A surface that mixes nonpolar side chains with charges and exposed backbone poses a double problem: a binder must cover the greasy parts without leaving polar groups unpartnered. This site on a bacterial AAA family ATPase was of that kind, with leucines and a methionine among arginines and acidic residues. All structures and binding outcomes here were computed and would need experimental confirmation.

Target sequence: MVVFFGMIASGKSTLGEAWAEQHRAPYYNTDRVRKELAGLRPTDRRAEAAEQGIYAAGFTEKTYCTLLERAAADFSRGEEMVVLDGSYGRREDREAVRRMAALAGARCVFVLCTCREQEVRRRLALRARDPRSVFDGRWEIYLRQREGFELPDAAESADSLCLDTEQEVGVLLVGLGTEVGL

Starting nanobody, numbered sequentially along the chain like the target: QVQLVESGGGSVQAGGSLRLSCAASGQTSSIKTMGWFRQAPGKEREGVAALFTSGGLKYYADSVKGRFTVSLDNAKNTVYLQMNSLKPEDTALYYCAADSNPLSPNLSPDEYDYWGQGTQVTVSA

Structure prediction before any mutation:
């Protein structure tokens, strides 16, 4: 199990999709799953989705549970790796992934994706203008996530690492492969 | 509101070891990240190592991986840099830094709020 996590526009989806493609692994993204559960298309803008409350805490919990159910099904079918992509800013949500992975006999790796605040602003501005983006981010969501984000603690040090997503993706993928022993 | 004081610098021969200390005082409960940076004469300041004060993650520049270890004593509000297998190119003024923003890249000097005055490390061939 490999979990790409961090703030909105932190580069987790770019890196997570590239990693999953390289390893031919199933990939699940919380933003896409939220839209599926609400009956929205992946390309629908968050402004429309926010009015429906799909980013509320209760809907967030349902979204994470759905990702775990899909990952568990994939492991049961013999997949050797599953990639998850979400903010995972609460420790209890990361622990839920660890419990599911342990039951499936799978190792967890948590990859914290970071970048500068001004780069988050730049990426959000670019995404707002890109009609092909499947991710819908707003500055208000960033501020909400920043306020409540729980950094990995000492109990998480064995399965967590941090990457600066302002580096080139190919360099990050090579470095991540070395860190996880692939 | 946060004060950082480095110590432990000095001169050593190549292959030697030094341990730097950085004591934090003031409103230290707001600090989310602490790290070490260095600046050689005529060069820009660069990140060396950092950690989250939550205890979960450590981050190292590629040039020091396997040789340097960053650690934190939360009871003393003190971050350490253990430098082993030192090389002449490690010669620099070493700074302690602290940041209250959990979103900042750990080795990006532009993102750190608080800085110490620096401690000199000199490694002779």
């Amino acid at each position: 199990m490999v979990v790409f996590f961090g703030m909105i526009a932190s580069g987790k989806s770019t890196l997570g999709e590239a990693w999953a493609e390289q390893h031919r692994a199933p990939y699940y993204n919380t933003d896409r799953v939220r839209k599926e559960l609400a009956g929205l298309r992946p390309t629908d803008r968050r402004a429309e989705a926010a009015e429906q409350g799909i980013y509320a805490a209760g809907f967030t919990e349902k979204t994470y549970c759905t990702l775990l159910e899909r990952a568990a099904a994939d492991f049961s079918r013999g997949e050797e790796m599953v990639v998850l992509d979400g903010s995972y800013g609460r420790r209890e949500d990361r622990e839920a992934v660890r419990r599911m992975a342990a039951l499936a006999g799978a190792r967890c790796v948590f990859v914290l994706c970071t970048c500068r605040e001004q780069e988050v602003r730049r990426r959000l501005a670019l995404r707002a203008r890109d009609p092909r983006s499947v991710f819908d981010g707003r500055w208000e969501i960033y501020l909400r996530q920043r306020e409540g984000f729980e950094l990995p603690d000492a109990a998480e040090s064995a399965d967590s690492l941090c990457l600066d997503t302002e580096q080139e993706v190919g360099v990050l993928l090579v470095g991540l492969g070395t860190e996880v022993g692939l | 509101q946060v004060q950082l004081v480095e110590s432990g610098g000095g001169s050593v021969q190549a292959g030697g070891s030094l341990r730097l200390s950085c004591a934090a005082s003031g409103q230290t409960s707001s600090i989310k990240t602490m790290g070490w940076f260095r600046q050689a004469p005529g060069k820009e300041r660069e990140g060396v190592a950092a950690l989250f004060t939550s205890g979960g993650l450590k981050y190292y520049a590629d040039s020091v991986k396997g040789r340097f270890t960053v650690s934190l004593d939360n009871a003393k509000n003190t971050v350490y840099l253990q430098m082993n297998s030192l090389k002449p190119e490690d010669t620099a003024l070493y700074y302690c830094a602290a940041d209250s923003n959990p979103l900042s890249p750990n080795l990006s000097p532009d993102e750190y709020d608080y800085w110490g005055q620096g401690t000199q490390v000199t490694v002779s061939a």

At the start, the binder's CDR2 residues F52, L57 and Y59 lay against the target's L112, L151, P152 and S160–C162 strand, while S54 and G56 hydrogen-bonded to the backbone of target P152. CDR3 residues P102, L103, P105 and E111 covered target L151, M7, Y142, C115, R116 and D164. Each round was compared with the reference, the best design up to that point.

With Y59->W in the first round, the binder was predicted to hold the target just as firmly. Both aromatic rings rested on target C162, so the larger indole found no new partner, although binder L103 picked up target T114. The starting design remained the reference.

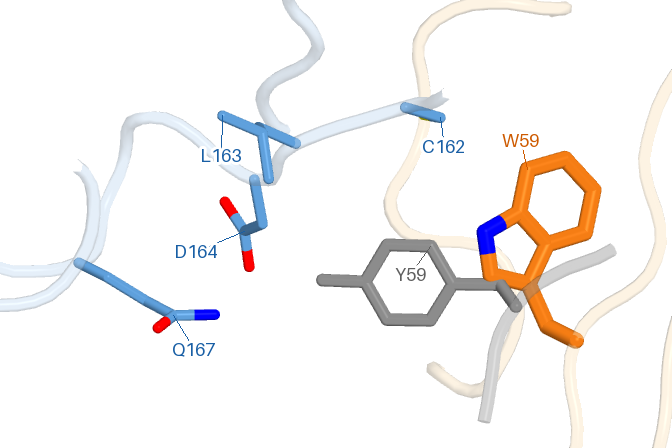
Y59->W near target C162, L163, D164 and Q167, with the old side chain gray, the new one orange and target residues blue. These views use one predicted model apiece and draw its polar contacts as dashes; the text counts only contacts that most of the models share.

L103->F was computed to be favorable. The leucine had touched target M7 and Y142. The phenylalanine gave up Y142 but reached M7, L112, R146, F149 and L151, and its backbone hydrogen-bonded to that of C115. The broad ring probably filled this largely nonpolar pocket more completely. This design became the reference.

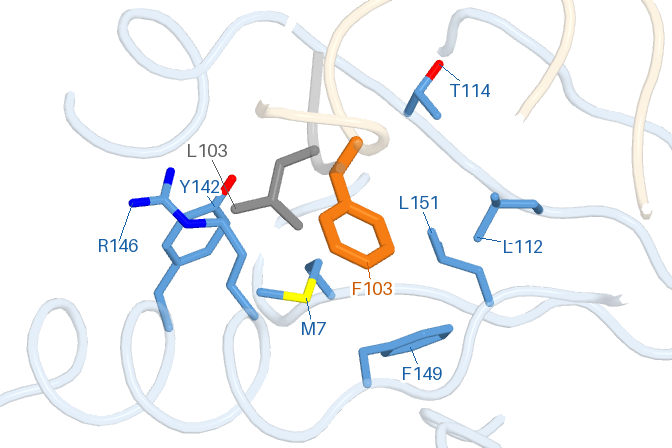
L103->F among target M7, L112, T114, Y142, R146, F149 and L151.

The binder bearing S54->F was predicted to engage the target far less tightly than the reference. The serine had hydrogen-bonded to the backbone of target P152, which a phenyl ring cannot do. The variant could not be placed reliably on the target, and it was dropped.

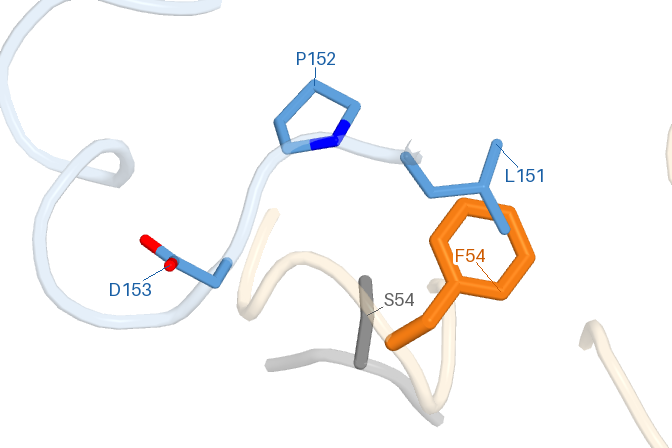
S54->F, laid onto the earlier design's pose, beside target L151, P152 and D153.

For S104->W in CDR3, modelled affinity worsened. The serine had only grazed target T114 through E117. Tryptophan pressed on C115 and R116, but neighboring binder F103 lost its C115 hydrogen bond and its F149 contact, and a salt bridge from binder K65 to target E179 disappeared. The bulk seemed to unseat better interactions than it made, and serine stayed.

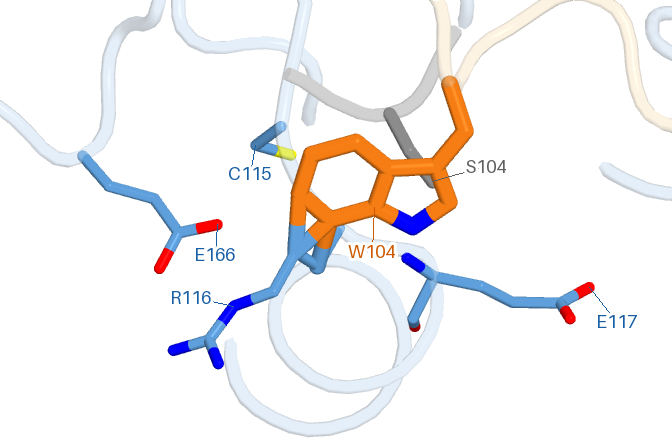
S104->W beside target C115, R116, E117 and E166.

S54->M came out as a large predicted loss for binding, with no dependable pose, and was discarded. Methionine is flexible, but like phenylalanine it is larger than serine and lacks a hydroxyl for target P152. Either the added size or the missing hydrogen bond could have explained both results.

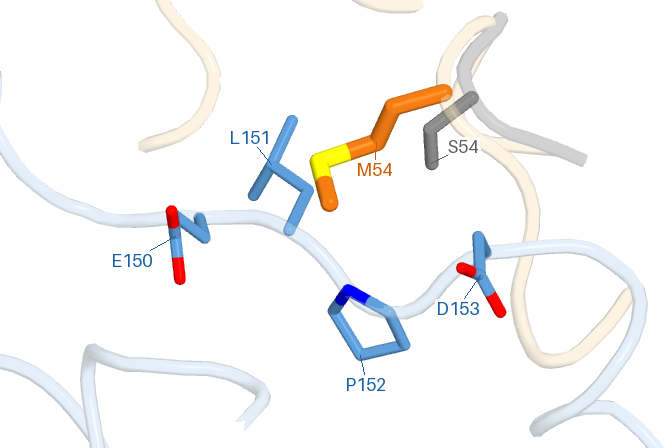
S54->M, laid onto the earlier design's pose, near target E150, L151, P152 and D153.

With G55->D/P102->D in place, the binder fell far short of the reference in the predictions and had no convincing position on the target. Binder G55 had skimmed target P152, D153, A154 and S157, while P102 had rested on L151. One carboxylate may have been repelled by D153 and the other stranded against a leucine, but their effects could not be separated. Neither was kept.

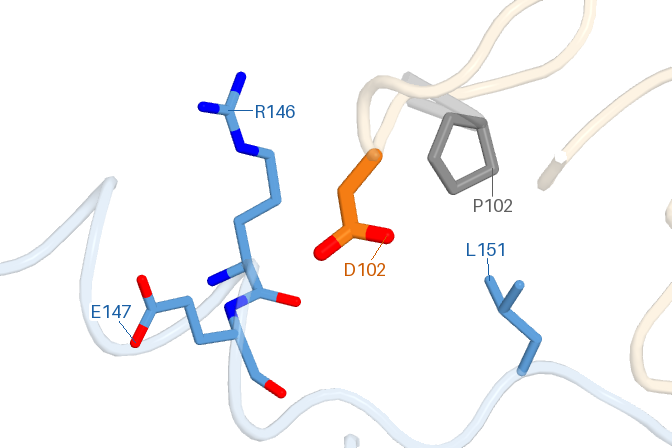
P102->D, laid onto the earlier design's pose, near target R146, E147 and L151.

With Y59->F, the binder was expected to hold the target more firmly. The ring stayed on target C162, suggesting that the hydroxyl was dispensable. Elsewhere, binder N101 gained a hydrogen bond to target E117 and contact with R146, while binder F52 and L57 shed some packing. The local contacts did not explain the gain. The mutation joined L103->F in the reference.

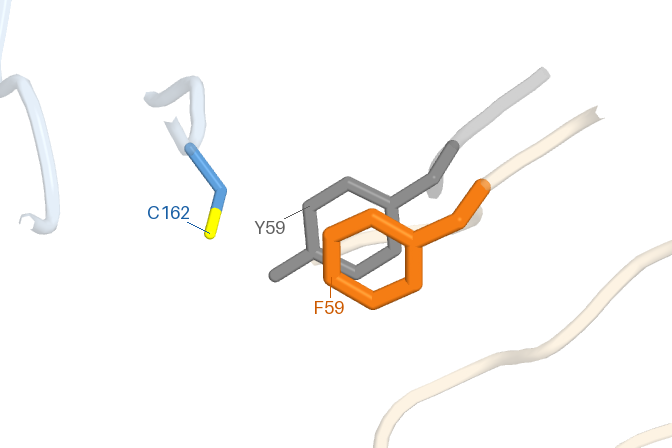
Y59->F against target C162.

P105->L was computed to be strongly unfavorable. The proline had nestled against target C115, R116 and D164, whereas leucine met C162 instead. Binder F59 lost its own contact with C162, and F103 lost its backbone hydrogen bond. Proline's ring restricts the backbone and may have held CDR3 in a fitting shape, so far as this variant showed. The reference was unchanged.

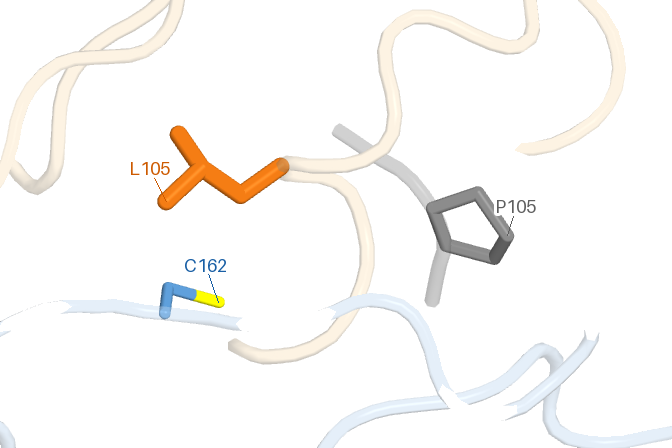
P105->L near target C162, with the old binder laid onto the new pose.

The binder bearing F103->I was predicted to engage the target less tightly than the reference. Isoleucine kept target M7 and the C115 hydrogen bond and added T114, but relinquished L112, R146, F149 and L151. Binder P102 took up R146 and F149, apparently without making up the difference. As with leucine, an aliphatic side chain seemed too small to span the pocket, and phenylalanine stayed.

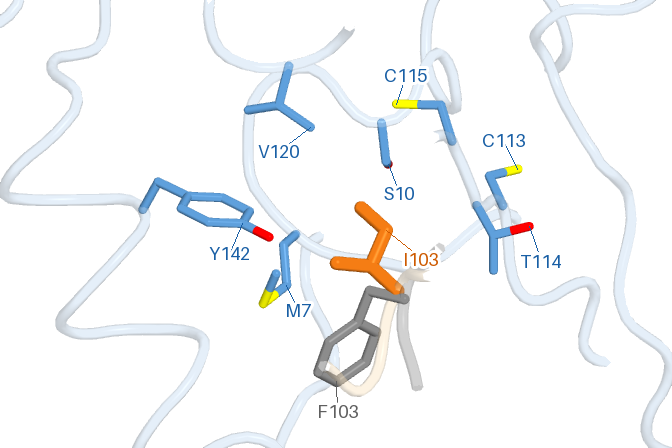
F103->I among target M7, S10, C113, T114, C115, V120 and Y142.

For S104->Y, modelled affinity worsened sharply. Where serine had made only glancing contact, tyrosine lay on target C115, R116 and D164, the very partners of binder P105, which lost the first two. Like tryptophan, this ring appeared to gain contacts at a neighbor's expense. It was not retained.

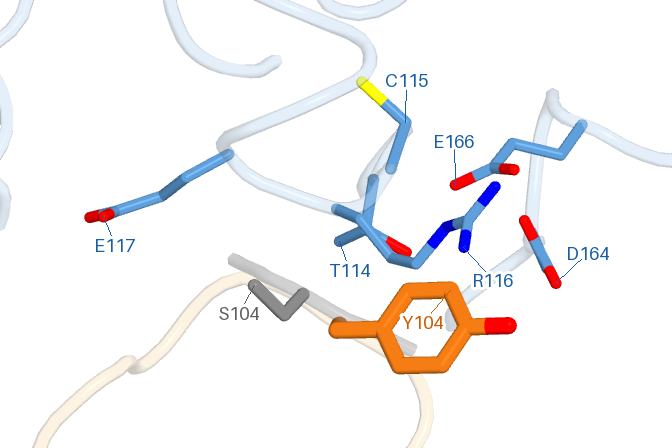
S104->Y beside target T114, C115, R116, E117, D164 and E166.

F52->L/S100->D amounted to a predicted gain for binding. Binder F52 had leaned on target L112 and L151, whereas leucine only brushed L151 and P152. Binder S54 and L57 now reached L151 and L112 respectively, though N101 lost its hydrogen bond to target E117. The new aspartate came just within reach of target R146, where serine had had no lasting partner. Easier CDR2 packing or charge attraction may have helped, but neither mutation was tested alone. Both entered the reference.

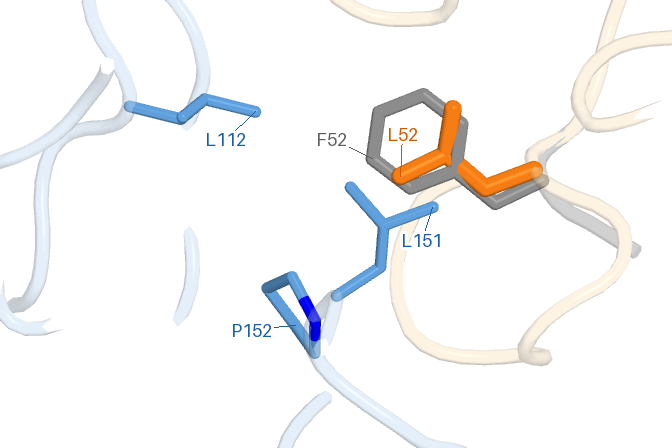
F52->L near target L112, L151 and P152.

With G55->K in place, the binder greatly underperformed the reference in the calculations. Replacing glycine's light touch, lysine contacted target D153 and formed a backbone hydrogen bond with A154, so the contacts did not account for the loss. Glycine, which was retained, may have allowed a CDR2 turn that other residues would strain.

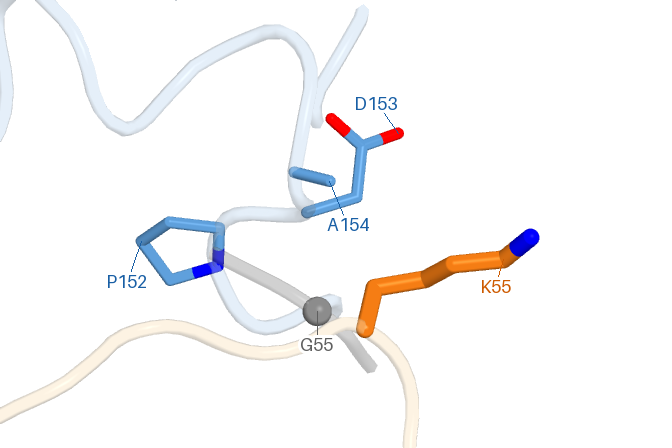
G55->K beside target P152, D153 and A154.

With P105->L, now on the updated reference, the binder was predicted to hold the target far less firmly. Leucine again traded target C115, R116 and D164 for C162, and binder F103 again lost its hydrogen bond to C115. The repetition suggested that proline supported the neighboring backbone as well as making its own contacts. It stayed.

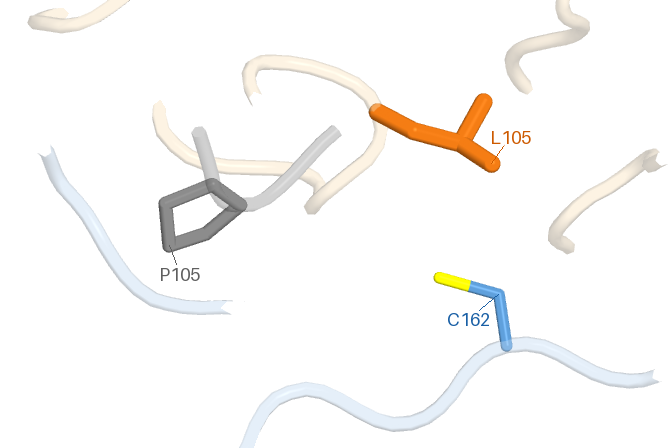
P105->L and target C162, with the old binder laid onto the new pose.

F103->V/P105->S was computed to be highly unfavorable. Neither smaller residue kept a lasting hold on the target, so both the pocket around M7 and the patch around R116 were vacated. The loss could not be apportioned between the mutations, and both were rejected.

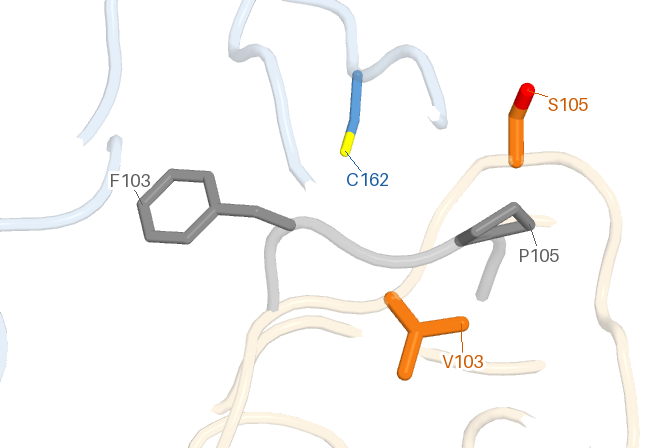
F103->V/P105->S near target C162, with the old binder laid onto the new pose.

The binder bearing K32->M/L57->S was expected to engage the target much less tightly than the reference, and no trustworthy pose emerged. K32 in CDR1 had touched target L151, while binder L57 had covered L112, S160, L161 and C162. Serine would offer these strands little nonpolar surface, though the methionine might also have contributed. The pair was set aside.

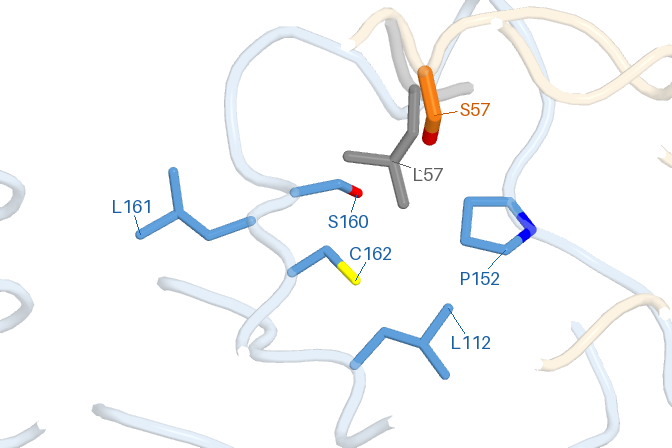
L57->S, laid onto the earlier design's pose, near target L112, P152, S160, L161 and C162.

For D100->E, modelled affinity was essentially maintained. Glutamate kept the charge but lost aspartate's faint contact with target R146, which implied that this direct contact mattered little. Aspartate stayed in the reference.

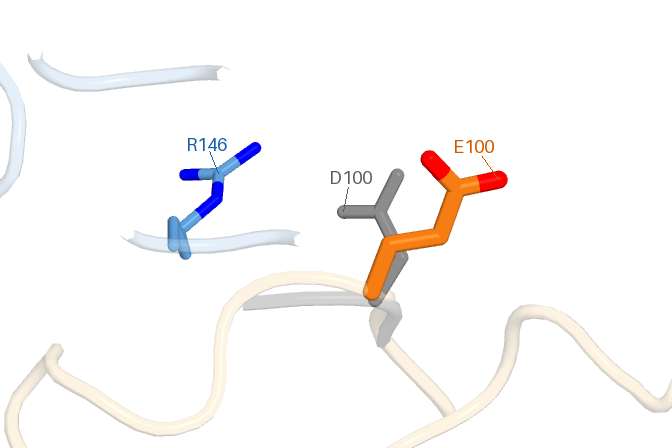
D100->E near target R146.

L57->I/P105->L registered as a predicted loss for binding. Isoleucine preserved the contacts of binder L57 and added target P152. Leucine at 105 again left proline's partners for C162, this time with a backbone hydrogen bond to target T114, and binder K65 paired with target E179. The loss was milder than with P105->L alone, hinting that isoleucine offset some of it, but neither mutation was kept.

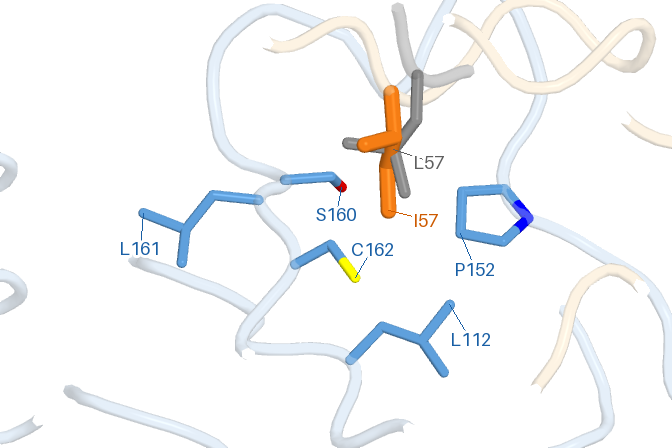
L57->I against target L112, P152, S160, L161 and C162.

With N106->S in place, the binder roughly matched the reference in the predictions. Neither side chain at this CDR3 position made sustained contact with the target, which fitted the indifference. Asparagine remained.

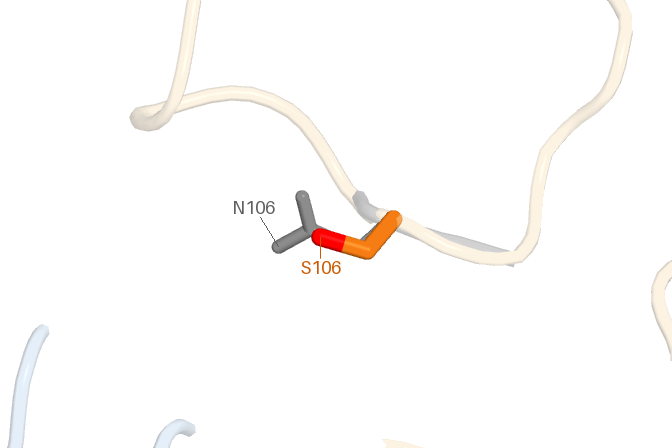
N106->S, with no target residue close enough to be drawn.

The best design overall carried F52->L/Y59->F/S100->D/L103->F. It was predicted to bind far better than the starting nanobody, with a confidently modelled interface.

Final sequence: QVQLVESGGGSVQAGGSLRLSCAASGQTSSIKTMGWFRQAPGKEREGVAALLTSGGLKFYADSVKGRFTVSLDNAKNTVYLQMNSLKPEDTALYYCAADDNPFSPNLSPDEYDYWGQGTQVTVSA

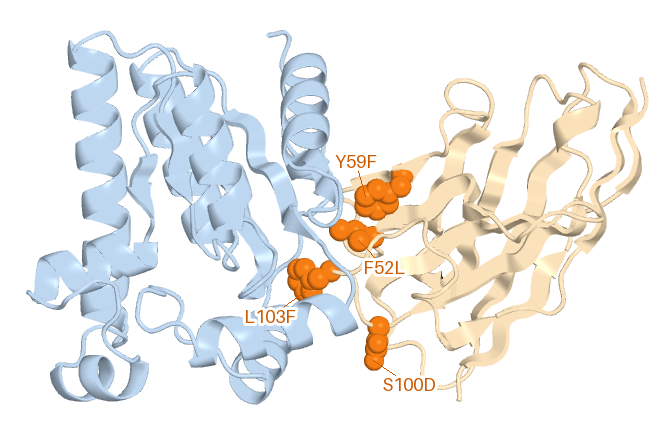
The final complex, with the target pale blue, the binder pale orange and side chains that differ from the start as orange spheres.

The predictions favored a binder that gripped this site through both CDR2 and CDR3. In CDR3, they preferred an aromatic ring at 103, spanning target M7, L112, R146, F149 and L151, with its backbone bonded to C115. They also preferred a small residue at 104 and proline at 105, against target C115, R116 and D164. Binder N101, P102 and E111 supplied further contacts.

In CDR2, they favored serine at 54, bonded along with G56 to the backbone of target P152, and glycine at 55. An aliphatic residue at 57 covered the target's strands, and phenylalanine at 59 did best on C162. Leucine at 52 and aspartate at 100 were supported only as a pair.

The changes to avoid, by these predictions, were large nonpolar residues at 54, lysine at 55, smaller aliphatics at 103, aromatics at 104 and leucine at 105. Added contacts were a poor guide when they displaced those of a well-seated neighbor.